# Fitting a nanobody to ribosomal protein bL21

A lysine projects from a strand of bL21, a protein of the bacterial large ribosomal subunit, offering both a positive charge and a long hydrocarbon stem. The site around it mixes leucines with glutamates.

Target: MFAIVKTGGKQYRVEPGLKLRVEKLAAEPGSQVELPVLLLGGEGTRVGTPFVEGAKVVAEVLAHGRGKKITISKFKAKVQYRRKKGHRQPYTEILIKEIQG

Starting nanobody: QVQLQESGGGLVQPGGSLRLSCAASGSTIKNYYLGWYRQPPGKQREWVATINFKDRPAYADSVKGRFAISRDNAKNTVYLQMNDLKPEDTAVYYCNAYREFRDSWGQGTQVTVSS

Backbone model:
Amino acid sequence: MFAIVKTGGKQYRVEPGLKLRVEKLAAEPGSQVELPVLLLGGEGTRVGTPFVEGAKVVAEVLAHGRGKKITISKFKAKVQYRRKKGHRQPYTEILIKEIQG
Amino acid sequence: QVQLQESGGGLVQPGGSLRLSCAASGSTIKNYYLGWYRQPPGKQREWVATINFKDRPAYADSVKGRFAISRDNAKNTVYLQMNDLKPEDTAVYYCNAYREFRDSWGQGTQVTVSS
């Protein structure tokens, strides 16, 4: 059985035991979170409108981090000015424990 | 950087029991998420059990009620007690330790359940 979940404006295909990085969650490491389900698959398909009622994915928060630093350059053809801005996307790694529904 | 070595695998009859051990070295396991995974013949590696750093276990549905994960921080060792073994439990079993976005894996131990 697998699910498509939505969190942080993004969708993820998940199954029990999967570790994955998602948009940062507020919960602390060691806490459980519940993720809403857009689709359940495997032994039959249930599609949400937009969410599958009564379904949820239980996950555990493992760690919070930030991605690789990316440099955002504002570069103009005049070339007399270049501005760099560092940005590292916050994320949370979670372990999928259970798909209920 | 933690190193993991599994042991305790073997040949067992259906209904039998085995206890797998995973000795850790190079780091204490106290603050790790620890787990067992298995790779059945001809299939992809699948999750079996996890125990978090607060000693809360979780299990795949196929092993709930039959398997128990535990740890002994003093011995720096993770265990998997496997009871009521079935032919479908035949696999190479791997120990896993996770911390801060890094996974460490053991080399695996073979478990064969056959009459």
């Amino acid at each position: 059985m697998f699910a498509i979940v939505k969190t942080g404006g993004k969708q993820y295909r998940v199954e029990p035991g999967l570790k994955l990085r998602v948009e940062k969650l507020a919960a602390e490491p060691g806490s459980q979170v519940e993720l809403p389900v857009l689709l359940l698959g495997g032994e039959g398909t249930r599609v949400g409108t937009p969410f599958v009622e009564g379904a949820k994915v239980v996950a555990e928060v493992l760690a919070h981090g930030r991605g690789k630093k990316i440099t955002i350059s504002k570069f103009k053809a005049k070339v007399q000015y270049r501005r760099k801005k560092g940005h590292r996307q916050p994320y949370t790694e979670i372990l999928i424990k259970e798909i209920q529904g | 950087q933690v190193q993991l070595q599994e042991s305790g695998g073997g040949l067992v009859q259906p209904g039998g029991s085995l206890r797998l051990s995973c000795a850790a070295s190079g780091s204490t396991i106290k603050n790790y998420y620890l787990g067992w995974y298995r790779q059945p013949p001809g299939k992809q590696r699948e999750w079996v059990a996890t125990i978090n750093f607060k000693d809360r276990p979780a299990y795949a549905d196929s092993v709930k009620g039959r398997f128990a994960i535990s740890r002994d921080n003093a011995k720096n060792t993770v265990y998997l007690q496997m009871n009521d073994l079935k032919p479908e439990d035949t696999a190479v079993y791997y120990c896993n330790a996770y911390r801060e976005f890094r996974d460490s894996w053991g080399q695996g131990t073979q478990v064969t359940v056959s009459s």

All structures and binding outcomes here are computed rather than measured. Numbering runs sequentially along each chain, and substitutions are always in the binder. Each design is built on and compared with the reference, the best design so far.

## T50->S/D103->S

T50 in CDR2 rests against target L95, and D103 in CDR3 forms a salt bridge with that lysine, target K19. Does serine at both positions hurt binding?

Prediction: Yes, severely. No reliable complex emerges. Losing a methyl group near the leucine or a charge near the lysine could each be responsible.

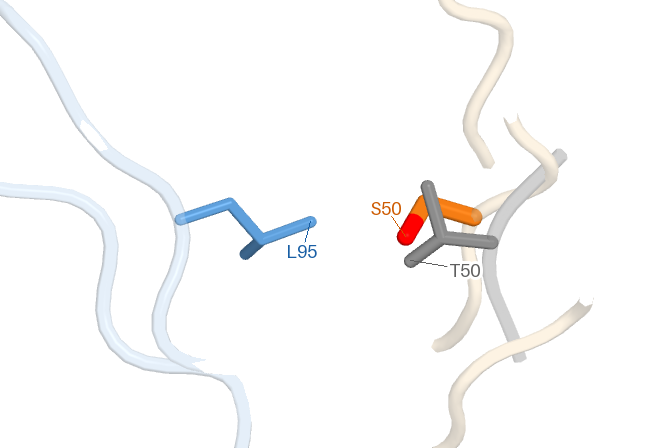
T50->S beside target L95, with the old side chain gray, the new one orange and the target blue. The close-ups each come from a single predicted structure, whose polar contacts are dashed; a bond that most other predictions lack is treated as absent in the text.

## Y33->F/A58->S

Y33 in CDR1 lies against target E60 and L62, hydrogen-bonding to E60 and the backbone of G30 and V61. Binder A58 touches target K97. Does this pair help or hurt?

Prediction: Helps, and it becomes the reference. F33 loses the hydrogen bonds but contacts target G30, E60 and L62, while S58 adds a hydrogen bond to target K97. That bond may offset the lost ones, though neither substitution is tested alone.

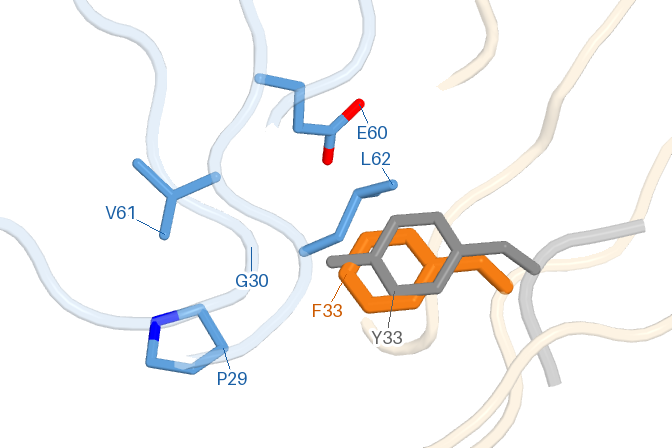
Y33->F among target G30, E60, V61 and L62.

## N96->D/Y98->I/D103->V

N96 hydrogen-bonds to target K19, and D103 pairs with its charge. Binder Y98 nestles against target K19, L62 and E93, hydrogen-bonding to the last. These CDR3 substitutions: keep or toss?

Prediction: Toss; binding worsens sharply. The binder has no dependable placement, so an acid at 96 apparently cannot make up for losing both the ring and the original salt bridge.

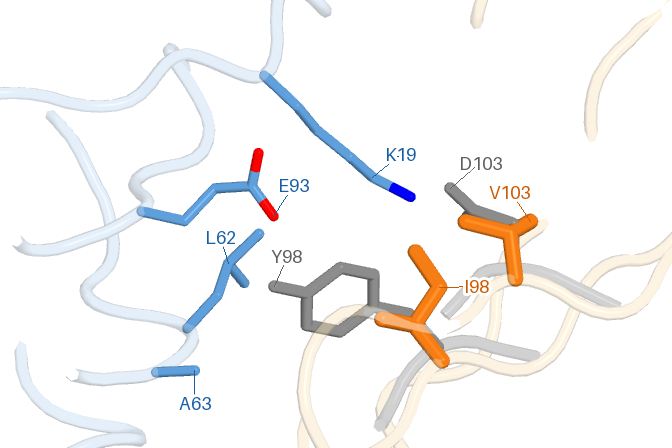
Y98->I/D103->V near target K19 and E93, overlaid on the reference pose.

## F53->Y/Y98->W

F53 in CDR2 covers target P29 and G30, and Y98 bonds to target E93. Does enlarging both aromatics hurt binding?

Prediction: Yes, greatly. The docking becomes uncertain. Tryptophan may be too bulky at 98, or the added hydroxyl may fit poorly at 53.

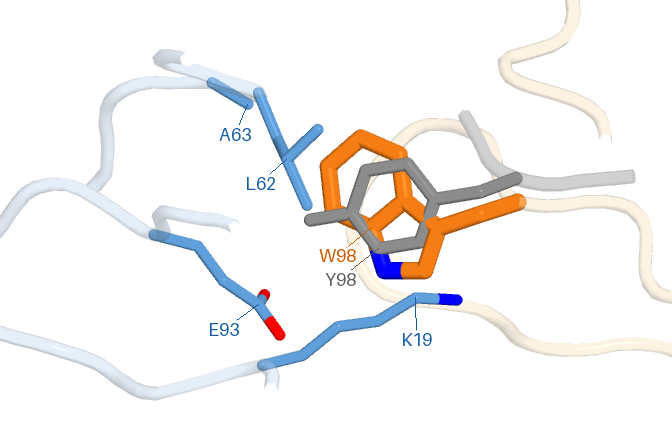
Y98->W near target K19, L62 and E93.

## F33->V/Y98->E/F101->M

F33 and Y98 both touch target L62, while F101 in CDR3 spans target A63, H64, G65, Y91 and E93. Does replacing these rings help or hurt?

Prediction: Hurts badly. No convincing arrangement remains. Much aromatic surface is gone, and glutamate at 98 would probably repel target E93.

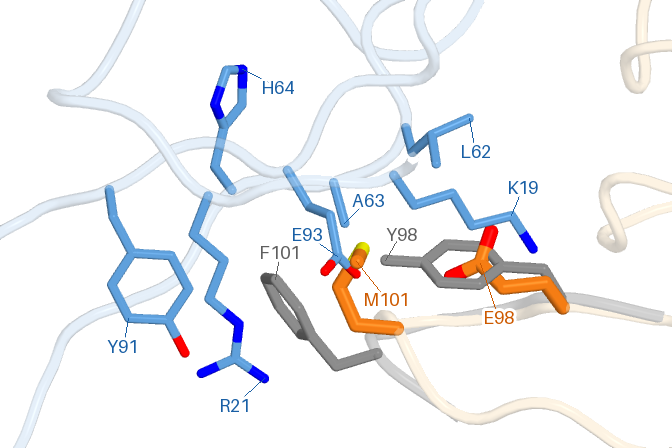
Y98->E/F101->M near target K19, H64, Y91 and E93, overlaid on the reference pose.

## R99->Y

R99 in CDR3 makes no lasting contact with the target. Tyrosine here: keep or toss, binding-wise?

Prediction: Keep; binding improves, and this is the new reference. Y99 has no steady partner either, so contacts do not explain the gain. An effect on loop shape or charge is possible.

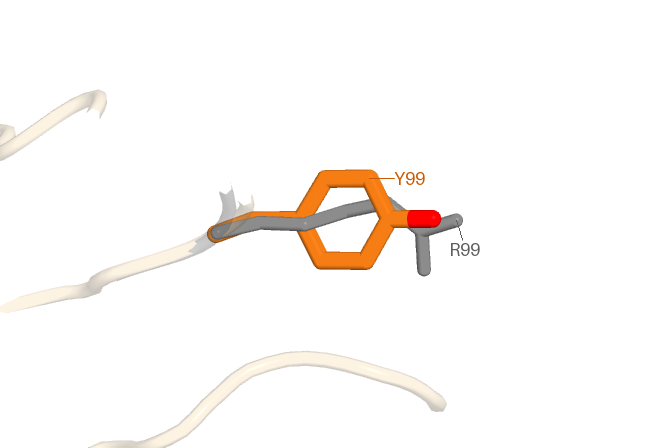
R99->Y, with no target residue near enough to show.

## F53->R/Y98->H/D103->L

F53 sits on target P29 and G30, while Y98 and D103 meet target K19. Do these substitutions hurt binding?

Prediction: Yes, by a wide margin. The complex cannot be modelled with confidence. Leucine cannot form the salt bridge, and arginine and histidine may pack less well than the rings they replace.

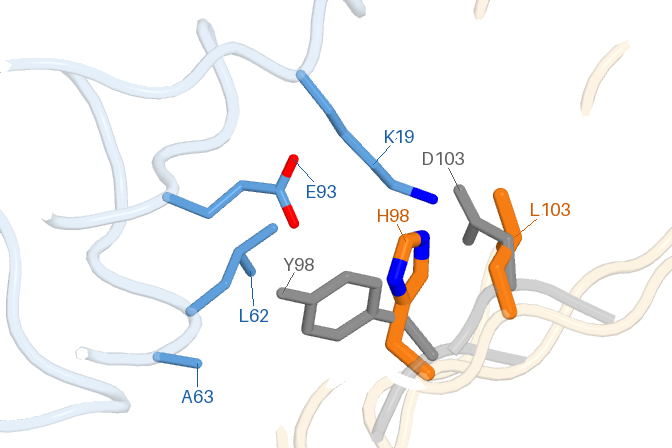
Y98->H/D103->L near target K19 and E93, overlaid on the reference pose.

## F33->Y/N52->Q/Y98->M

F33 touches target G30, E60 and L62. Binder N52 in CDR2 hydrogen-bonds to target E60 and the G30 backbone, and binder Y98 to target E93. Does this set help or hurt?

Prediction: Hurts greatly. No clear binding mode appears. Since the starting design accommodates Y33, the longer amide at 52 and the missing ring at 98 are likelier causes.

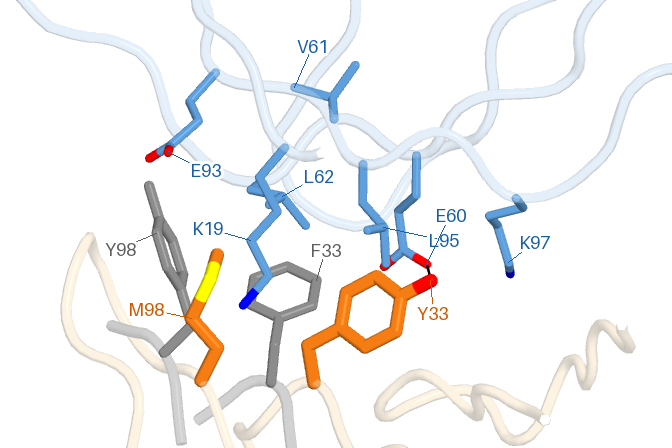
F33->Y/Y98->M near target K19, E60, L62 and E93.

## N52->K/Y98->K/E100->A

N52 and Y98 bond to target E60 and E93 respectively, while binder E100 in CDR3 grazes target A63 and H64. Two lysines and an alanine: keep or toss?

Prediction: Toss; binding is far worse. The binder finds no settled position. Although lysines might seem to suit the glutamates, one at 98 would also lie near target K19 and could be repelled.

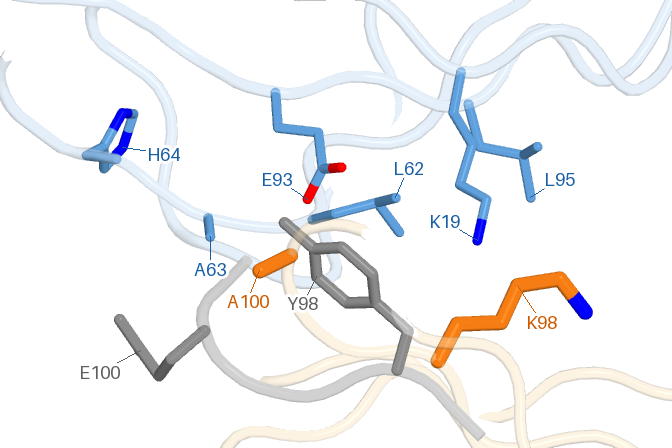
Y98->K/E100->A near target K19, A63, H64 and E93.

## T50->S/F53->D/Y98->I

T50 contacts target L95, F53 covers target P29 and G30, and Y98 reaches target K19, L62 and E93. Does shrinking all three hurt binding?

Prediction: Yes, heavily. No trustworthy fit results, plausibly because packing is thinned in several places and aspartate is a poor partner for a nonpolar proline.

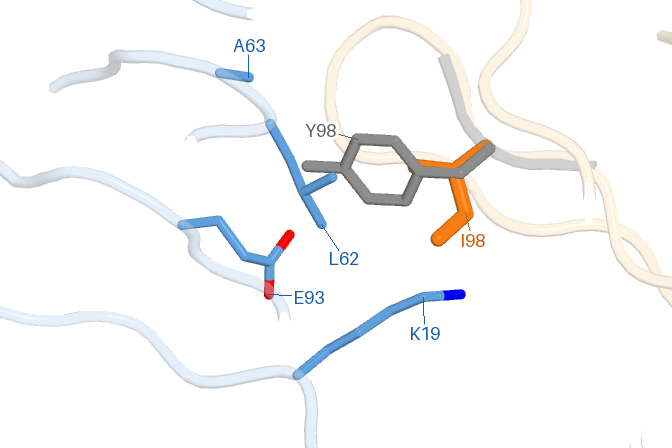
Y98->I near target K19, L62 and E93, overlaid on the reference pose.

## T28->S/F33->W/D55->G

F33 lies against target G30, E60 and L62. Binder T28 in CDR1 and D55 in CDR2 have no persistent target contacts. Does this combination help or hurt?

Prediction: Helps, and all three carry into the reference. W33 touches target P29 and L62 and hydrogen-bonds to E60, suggesting that a broad ring with an NH donor suits this mixed patch. Meanwhile binder N52 loses its bond to target G30, and binder R56 comes near the like charge of target K97. The gain cannot be assigned to one substitution.

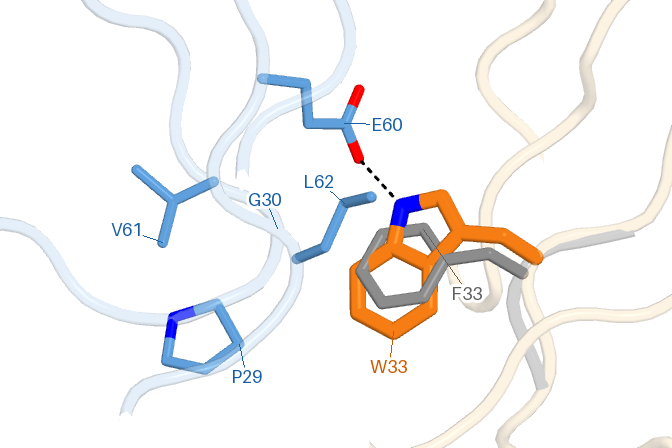
F33->W among target P29, E60 and L62.

## W33->Y

W33 spans target P29 and L62 and bonds to E60. Restoring the original tyrosine: keep or toss?

Prediction: Toss; binding worsens. Y33 hydrogen-bonds to the backbone of target G30 and V61 and touches G30, E60 and L62, but lacks the P29 contact and E60 bond. This single substitution shows tryptophan is preferred, perhaps for its greater reach.

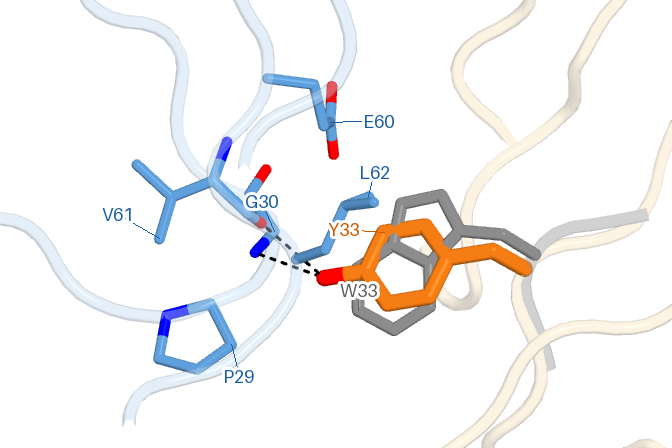
W33->Y among target P29, G30, E60, V61 and L62.

## W33->V/S58->W

W33 engages target P29, E60 and L62, and S58 hydrogen-bonds to target K97. Does relocating the tryptophan hurt binding?

Prediction: Yes, markedly. V33 retains only target L62, while W58 lies across target E60, L95 and K97 without the hydrogen bond. The new packing apparently fails to repay those losses.

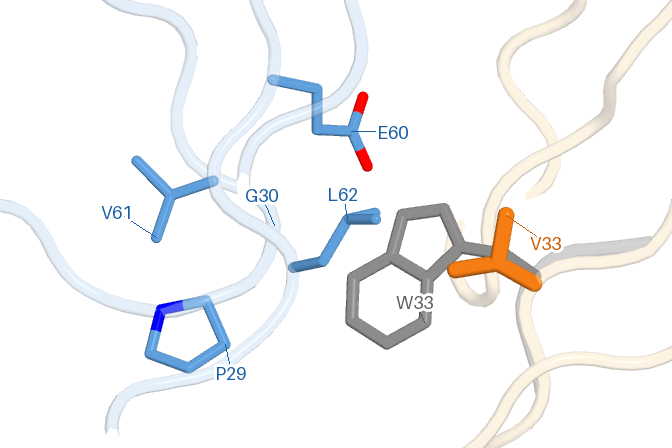
W33->V near target P29, E60 and L62.

## N52->H/S58->Q/Y59->L

In CDR2, N52 bonds to target E60 and S58 to target K97, which binder Y59 only brushes. Does this trio help or hurt?

Prediction: Hurts severely. The binder shifts, and its F53 leaves target P29. H52 merely skims target G30 and E60, Q58 hardly reaches target K97, and L59 has no stable contact. The larger side chains at 52 and 58 may spoil the hydrogen-bond geometry.

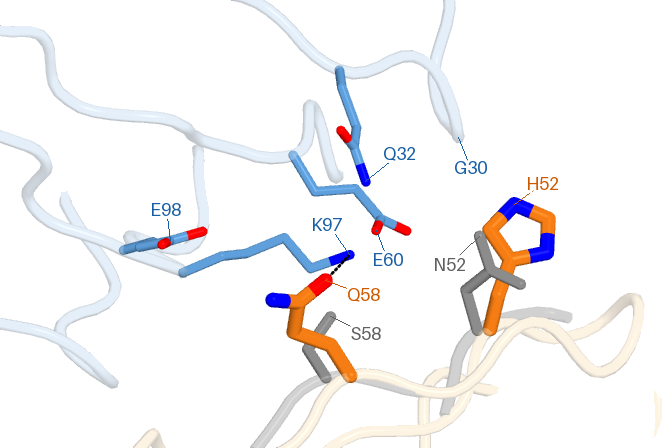
N52->H/S58->Q near target G30, E60 and K97.

## F53->V/N96->V/D103->N

F53 covers target P29 and G30, while N96 and D103 hold target K19. Two valines and an asparagine: keep or toss?

Prediction: Toss; binding falls steeply. Placement is unreliable even with Y98 intact, suggesting that the lysine's polar partners, the ring at 53, or both also matter.

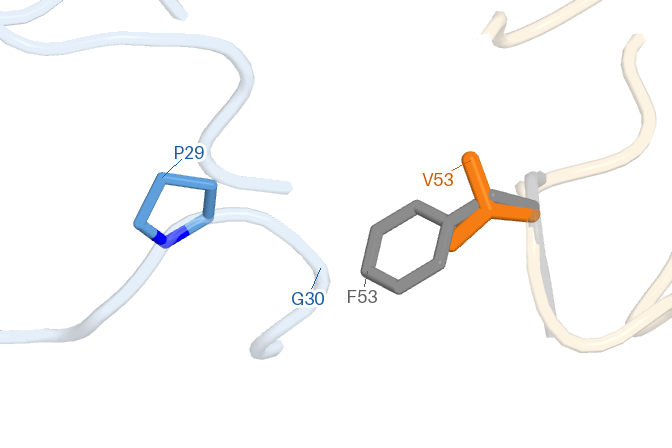
F53->V beside target P29 and G30, overlaid on the reference pose.

## N96->Q/Y98->L

N96 bonds to target K19, and Y98 lies against target K19, L62 and E93. Does this pair hurt binding?

Prediction: Yes, drastically. No well-defined complex forms. Leucine lacks tyrosine's flat face and hydroxyl, and glutamine may overreach the lysine.

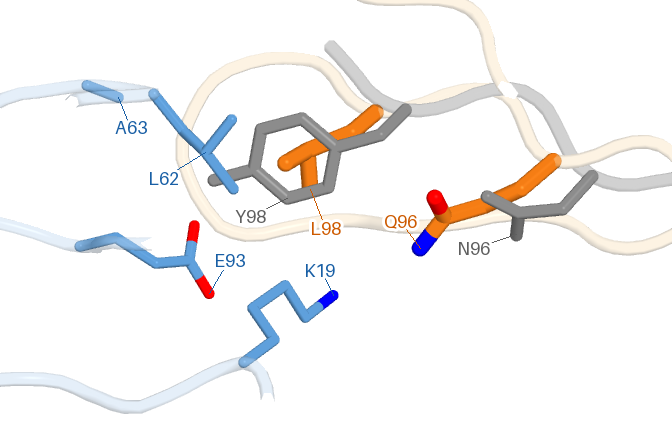
N96->Q/Y98->L near target K19, L62 and E93.

## What the target wants

The best design carries T28->S/Y33->W/D55->G/A58->S/R99->Y. Its interface is confidently modelled, and it is predicted to bind far better than the start.

Final nanobody: QVQLQESGGGLVQPGGSLRLSCAASGSSIKNYWLGWYRQPPGKQREWVATINFKGRPSYADSVKGRFAISRDNAKNTVYLQMNDLKPEDTAVYYCNAYYEFRDSWGQGTQVTVSS

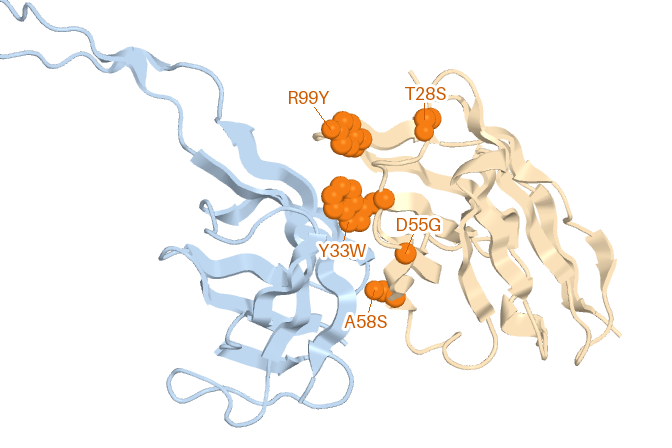
The final complex, with the target pale blue, the binder pale orange and the substituted side chains as orange spheres.

Around target K19 and E93, the predictions favor keeping the binder's Y98 for its ring and hydroxyl, N96 for its short amide, and D103 for its negative charge, with F101 covering the neighboring surface. Every design altering these fares far worse, though always with multiple substitutions, so their individual shares remain unknown.

Elsewhere they favor tryptophan at 33 against target P29, E60 and L62, and short hydrogen-bonding side chains at 52 and 58 for target E60 and K97. The binder's F53 over target P29, T50 on target L95, and framework W47 against target P16, G17 and K97 complete the interface, although W47 is never varied. Tyrosine is preferred to arginine at 99 despite having no steady contact.

The predictions argue against combinations that strip interface rings, replace them with charges, remove the acid beside target K19, or enlarge the short polar residues of CDR2.